The target was 7,8-dihydroneopterin aldolase from Chitinophagaceae.

Target sequence: MLSIHLNNLLFHSFHGLYEEETVLGNDFKVDVTVWHQPARIPVKSLHETINYVTVYELIKKRMETPTLLLETLATTIAQEILATFQQAEKVKISIDKLQPPIPDFHGSVGVEFELKRN

Starting nanobody, numbered sequentially along the chain: QVQLQESGGGVVGPGGSLRLACAFSGRISDSWDMAWFRQTPGEERDFVAAINDKFRVRSYGDFVEGRFTITRDNAKNTVNLQMNFLKPEDTADYYCAANPKPGDLFNFDYWGQGTQVTVSS

Co-folded model of the target and the binder:
């Protein structure tokens, strides 16, 4: 299978449980990998491959909708990628909140989700 | 106007490493797809790896199995392929390619002349 990696996608978005997060926002890092088996190599058209510009725009649009839980965000994006690209066999997504509003905390908090086509 | 020049090919034993470099000239922005392909005589070109800095994309062919890493150095105007744990099956001519329209990782407008990699026992 061929893998397509979109790494270190950075967003300022308004996800989270706390009111401060919905007003001020946070910085998020998104990493996505999509696996598919191309019917042939070289691929001759866009419908025989996964257009990563469309994957990026799908992620960007979903990151613009405030969401309470990172788990909801990650699973929703993974499902939407599989629904959009019938050739996609597996999606792995991680979403990290880079400055979580936790006193004296040094690091990030995130989720990782992997979804395989049934 | 756009020129691609590969270097770094050579002969190495099984399990060895090589680093290929593709020097590019002309106006190639971070929105271009840059890629490596390989070809053995009498066969079609195989996709090896691609990179796009604007969309932070990297893509690898299945046979790479985590052994190769594609990078772009904008200060040097190079696209590099670090190849580790080389196998005799990796013996091929390696080509750098570039495309100004992002999204389609397999259709490339510009090609280099190639550099030979030989993995011999």
């Amino acid at each position: 299978m061929l893998s397509i990696h979109l790494n270190n996608l950075l967003f300022h978005s308004f996800h989270g449980l706390y009111e401060e997060e919905t007003v001020l926002g946070n910085d998020f890092k998104v990493d996505v990998t999509v696996w598919h088996q191309p019917a042939r190599i070289p691929v001759k058209s866009l419908h025989e491959t996964i257009n990563y510009v469309t994957v990026y725009e799908l992620i960007k649009k979903r990151m613009e909708t405030p969401t309470l839980l990172l788990e909801t965000l990650a699973t929703t994006i993974a499902q939407e990628i599989l629904a959009t690209f019938q050739q996609a066999e597996k999606v792995k997504i991680s979403i990290d909140k880079l400055q979580p509003p936790i006193p004296d905390f040094h690091g990030s908090v995130g989720v990782e989700f992997e979804l395989k086509r049934n | 106007q756009v020129q691609l020049q590969e270097s770094g090919g050579g002969v190495v034993g099984p399990g060895g490493s090589l680093r290929l470099a593709c020097a590019f000239s002309g106006r190639i922005s971070d929105s271009w797809d840059m890629a490596w392909f390989r070809q053995t005589p009498g066969e079609e070109r195989d996709f090896v790896a691609a990179i796009n800095d604007k969309f932070r994309v990297r893509s690898y062919g299945d046979f790479v199995e985590g052994r190769f890493t594609i990078t772009r150095d904008n200060a040097k105007n190079t696209v590099n392929l670090q190849m580790n744990f080389l196998k005799p099956e990796d013996t091929a001519d390696y080509y750098c390619a570039a495309n100004p329209k992002p999204g389609d990782l397999f259709n490339f407008d510009y090609w280099g002349q190639g550099t030979q990699v030989t993995v011999s026992s």

The complex structures were predictions, and every effect on binding was computed from them rather than measured.

## Candidate 1: V57W

V57W, in the binder's CDR2, ranked far lower than the starting design. Valine had rested against the target's L6 and Y52, whereas the tryptophan variant could not be placed reliably on the target. The indole was probably too large for that space.

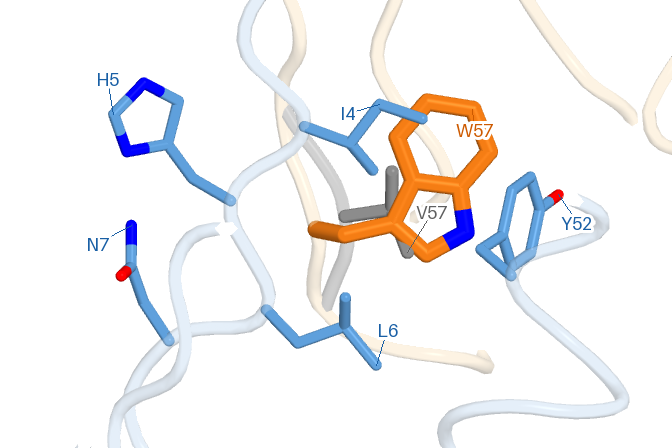
V57W overlaid on the earlier design's pose near target L6 and Y52, with the old side chain gray, the new one orange and target residues blue. Throughout, dashed lines are the polar contacts of just the one model drawn; only those that persist from model to model count as bonds in the text.

## Candidate 2: P102V

The CDR3 substitution P102V brought a large predicted loss. Proline had lain against target Y52 and V53, and with valine the binding mode became uncertain. Both residues are nonpolar, so the proline ring's restraint on the loop may have been what mattered.

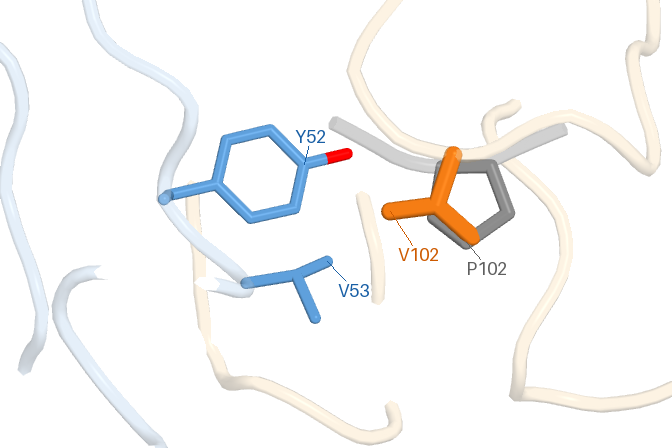
P102V beside target Y52 and V53.

## Candidate 3: S59L

With S59L in CDR2, the nanobody was expected to be a much weaker binder. Serine had only grazed target S3 and I4, and leucine yielded no dependable complex. The neighboring binder residues R58 and Y60 made backbone hydrogen bonds to this target strand, a close pairing that may have left little room for leucine.

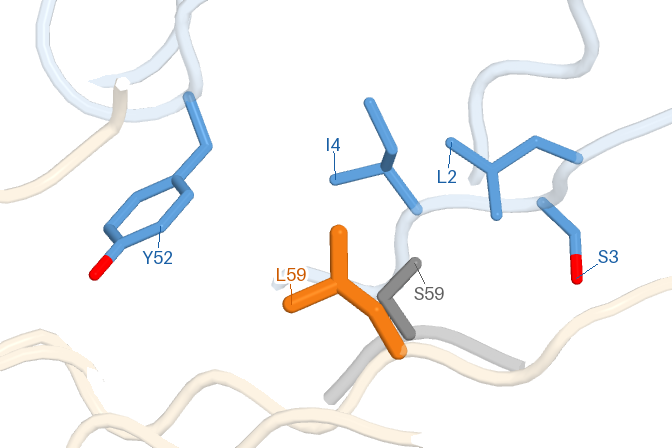
S59L near target S3 and I4.

## Candidate 4: L105Y

L105Y, in CDR3, ranked far worse than the start. Leucine had made a nonpolar contact with target Y52. Although tyrosines can stack, this variant found no convincing placement, perhaps because the longer, rigid side chain did not fit.

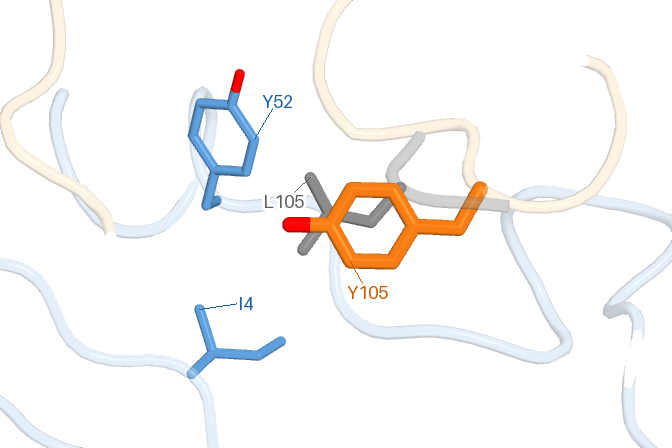
L105Y overlaid on the earlier pose, with target I4 and Y52.

## Candidate 5: D104I

D104I, also in CDR3, was predicted to bind better and became the best design so far. Aspartate had touched target L46; isoleucine kept that contact and reached target N51 too. The adjacent binder residue G103 gained a backbone-to-backbone hydrogen bond with target Y52. Placing hydrocarbon instead of charge against a leucine plausibly let the loop settle more closely.

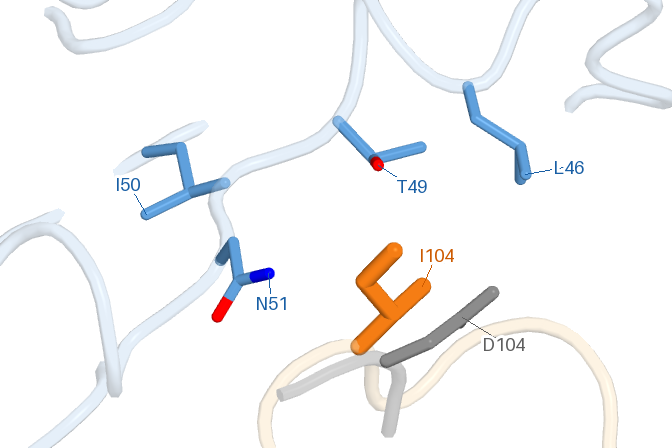
D104I among target L46, T49, I50 and N51.

## Candidate 6: V57I

Made on the design carrying D104I, V57I ranked far lower. Valine's contacts with target L6 and Y52 gave way to an uncertain complex. Isoleucine adds just one carbon, which suggested very little spare room at this CDR2 position.

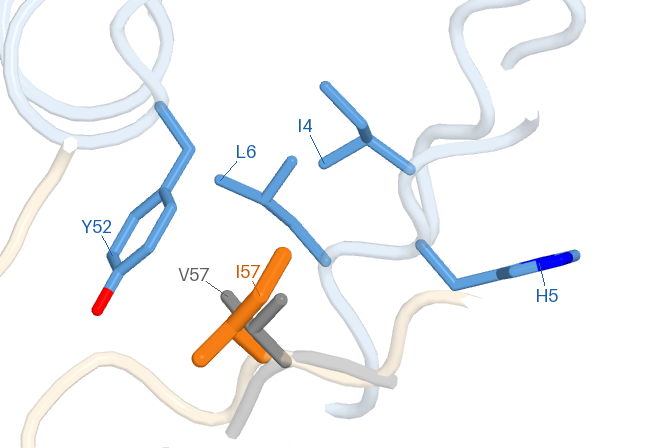
V57I near target L6 and Y52.

## Candidate 7: R56W

A large predicted loss followed R56W in CDR2. Arginine had paired its backbone with that of target N7, lain against target N8 and hydrogen-bonded to the N8 backbone. No reliable arrangement emerged with tryptophan, whose stiff ring may have been unable to follow this polar surface as a flexible arginine could.

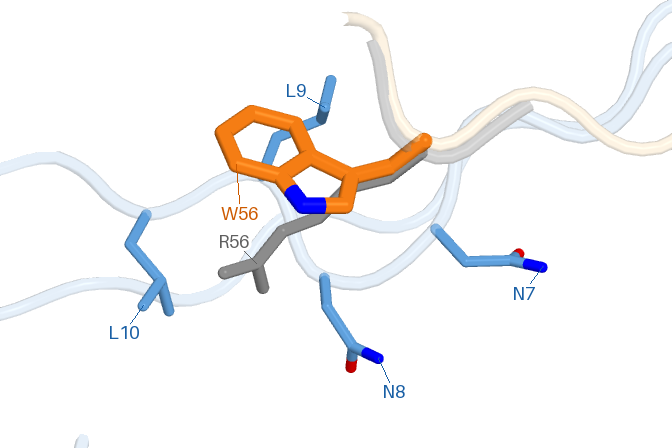
R56W beside target N7 and N8.

## Candidate 8: D33Y

The CDR1 substitution D33Y was predicted to bind much worse. Aspartate had both touched and hydrogen-bonded to target Y52, while the tyrosine variant had no well-defined position on the target. The larger residue probably disrupted that short-range bond and crowded the target's ring.

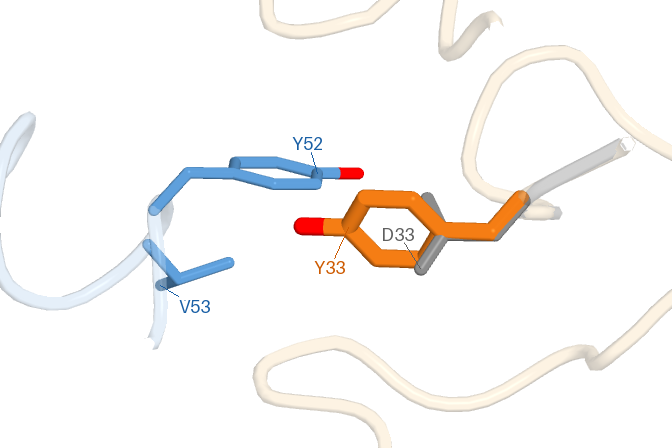
D33Y overlaid on the earlier pose, with target Y52 and V53.

## Candidate 9: I104F

I104F ranked far below the best design so far. Isoleucine had fitted against target L46 and N51, but phenylalanine left the complex unresolved. Hydrophobicity alone was evidently insufficient here, and the site seemed to suit a compact, branched side chain more than a flat ring.

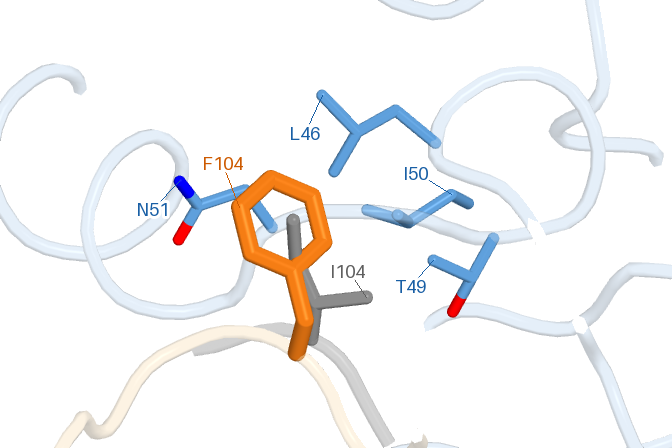
I104F near target L46 and N51.

## Candidate 10: L105I

The L105I variant was expected to be a weaker binder. Like leucine, isoleucine contacted target Y52, and it added a contact with target I4, so the contacts did not explain the loss. Together with L105Y, the result suggested a preference for leucine's particular shape.

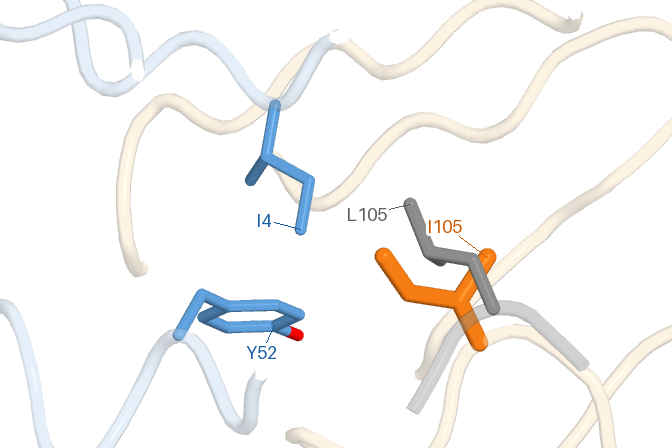
L105I with target I4 and Y52.

## Candidate 11: F55W

F55W, in CDR2, ranked much worse. Tryptophan lay against the same target residues as phenylalanine had: Y52, V53 and Y56. The contacts offered no explanation, although the larger ring may have sat less comfortably on this helical surface.

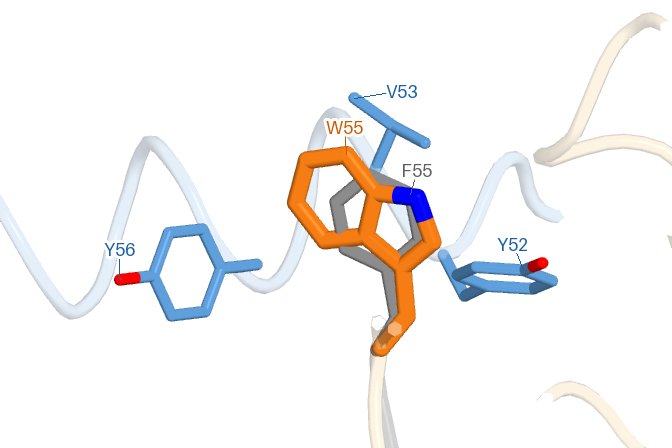
F55W with target Y52, V53 and Y56.

## Candidate 12: I104E

I104E produced a large predicted loss. Isoleucine's packing against target L46 and N51 was replaced by an uncertain binding mode. Glutamate restored the negative charge of the original aspartate on a longer side chain, and both results were consistent with a patch that disfavored carboxylates.

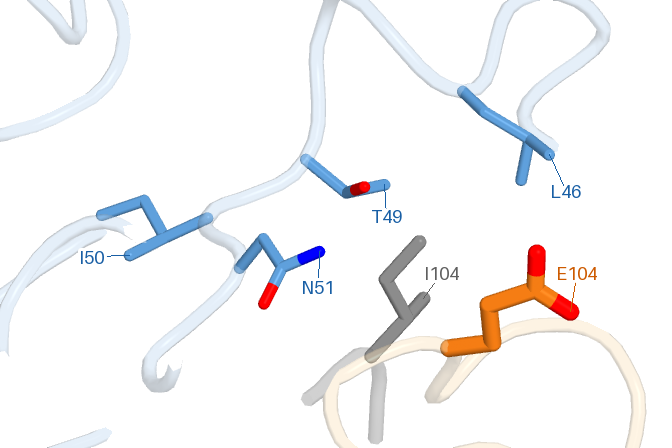
I104E overlaid on the earlier pose, near target L46 and N51.

## Candidate 13: V57Y

With V57Y, the design ranked far lower. Valine had sat against target L6 and Y52, and tyrosine gave no trustworthy complex. As with tryptophan and isoleucine, excess size was the simplest interpretation.

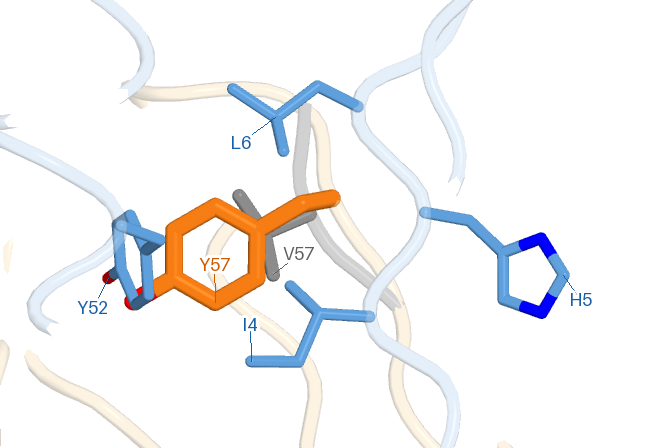
V57Y overlaid on the earlier pose, near target L6 and Y52.

## Candidate 14: P102V

P102V, now combined with D104I, was predicted to bind far worse than the best design so far. In this background proline contacted target V53, and valine once more left the placement unclear. Isoleucine at binder position 104 apparently did not relieve the loop's dependence on proline.

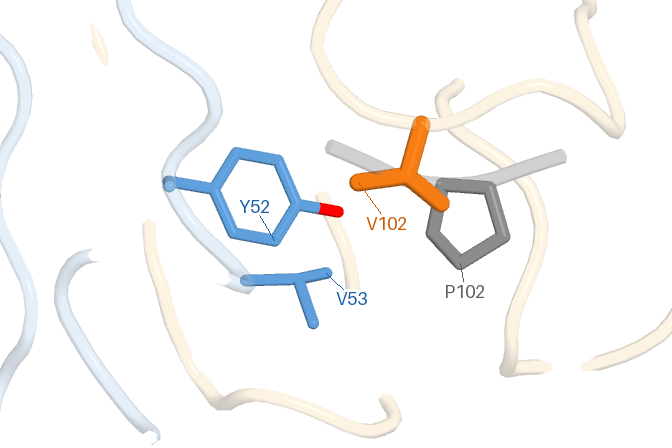
P102V overlaid on the earlier pose, with target Y52 and V53.

## Candidate 15: G103N

The CDR3 substitution G103N was expected to make a much weaker binder. Glycine had formed a backbone-to-backbone hydrogen bond with target Y52, whereas the asparagine variant could not be positioned with confidence. So close an approach may have required a residue without a side chain.

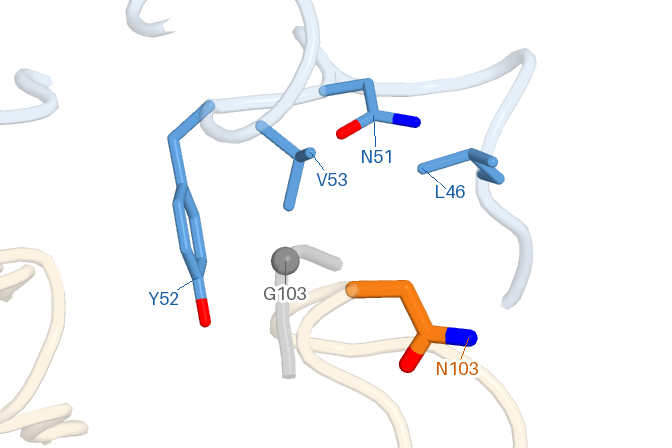
G103N near target N51, Y52 and V53.

## Candidate 16: V57W

V57W, this time in the presence of D104I, ranked far worse. Valine still contacted target L6 and Y52, and tryptophan again gave no credible complex. The change in CDR3 seemed to have opened no extra space here.

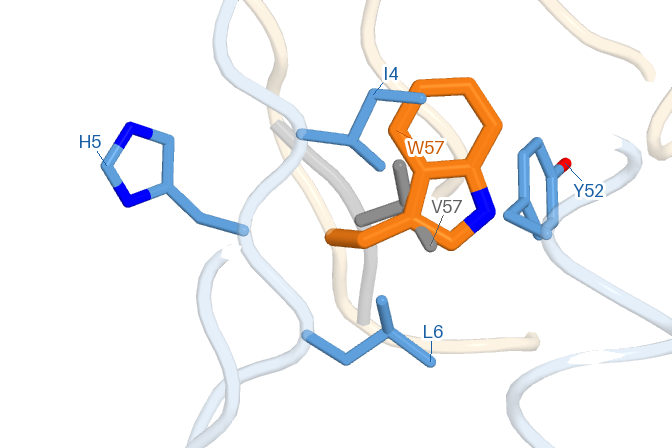
V57W overlaid on the earlier pose, near target L6 and Y52.

## Candidate 17: R58S

R58S, in CDR2, gave a predicted gain and joined D104I in the best design so far. Serine kept arginine's backbone pairing with target H5 and added a hydrogen bond to target N7. The backbone of binder R56 also gained a hydrogen bond to N7. A short hydroxyl side chain seemed well matched to the nearby amide, extending the polar network along the strand.

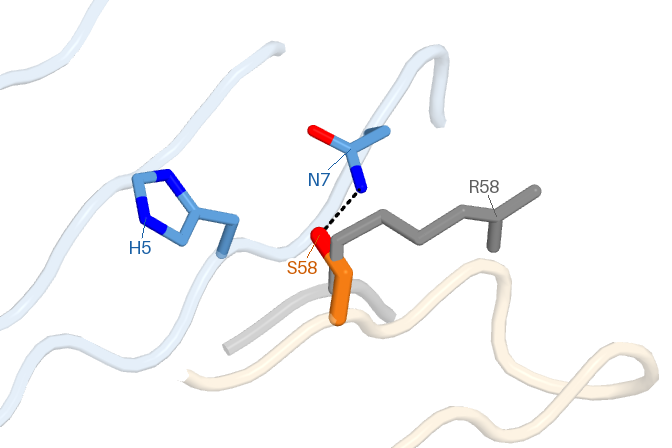
R58S with target H5 and N7.

## Candidate 18: S58F

S58F ranked far lower than the design carrying serine. Phenylalanine preserved the backbone bond to target H5 and lay against H5 and N7, but could not make serine's hydrogen bond to N7. Elsewhere, binder R56 lost its packing against N7, and binder E44 lost a contact with target P42 and a salt bridge with target K44. Binder F106 picked up target L2, P38 and I41. The ring appeared to have shifted the interface, trading polar bonds for packing that did not compensate.

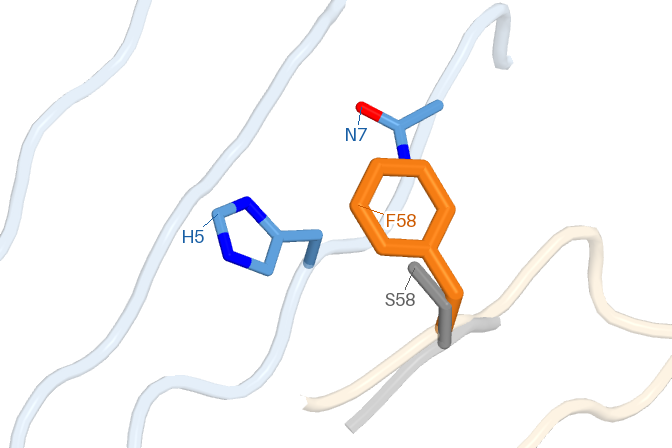
S58F with target H5 and N7.

## The final design and the target's preferences

The best design overall was candidate 17, carrying D104I/R58S. It ranked far higher than the start, although its interface was predicted with only moderate confidence.

Final sequence: QVQLQESGGGVVGPGGSLRLACAFSGRISDSWDMAWFRQTPGEERDFVAAINDKFRVSSYGDFVEGRFTITRDNAKNTVNLQMNFLKPEDTADYYCAANPKPGILFNFDYWGQGTQVTVSS

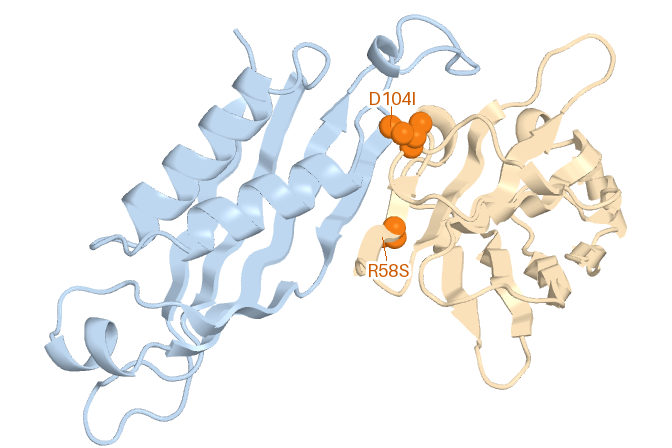
The final complex, with the target pale blue, the binder pale orange and the D104I/R58S side chains as orange spheres.

The predictions favored a binder that paired with the target's N-terminal strand while surrounding target Y52. Binder R56, S58 and Y60 made backbone hydrogen bonds to target N7, H5 and S3, respectively. Along this stretch, the preferred side chains were a flexible arginine at 56, a compact valine at 57 and small, polar serines at 58 and 59.

Around target Y52, binder D33 and N52 supplied hydrogen bonds, F55 and L105 supplied nonpolar packing, and P102 and G103 probably shaped CDR3 for close backbone contact. The target patch of L46, T49 and N51 favored isoleucine at binder position 104 over acidic or aromatic residues. Binder F106, which covered target V43 through L46 and T49, and the salt bridge from binder E44 to target K44 also belonged to the interface, though neither position was varied.

Above all, the predictions argued against added bulk: every aromatic side chain introduced or enlarged ranked far lower, and even valine to isoleucine at binder position 57 was poorly tolerated. They favored close-fitting side chains matched to the local polarity, with the backbone hydrogen bonds left intact.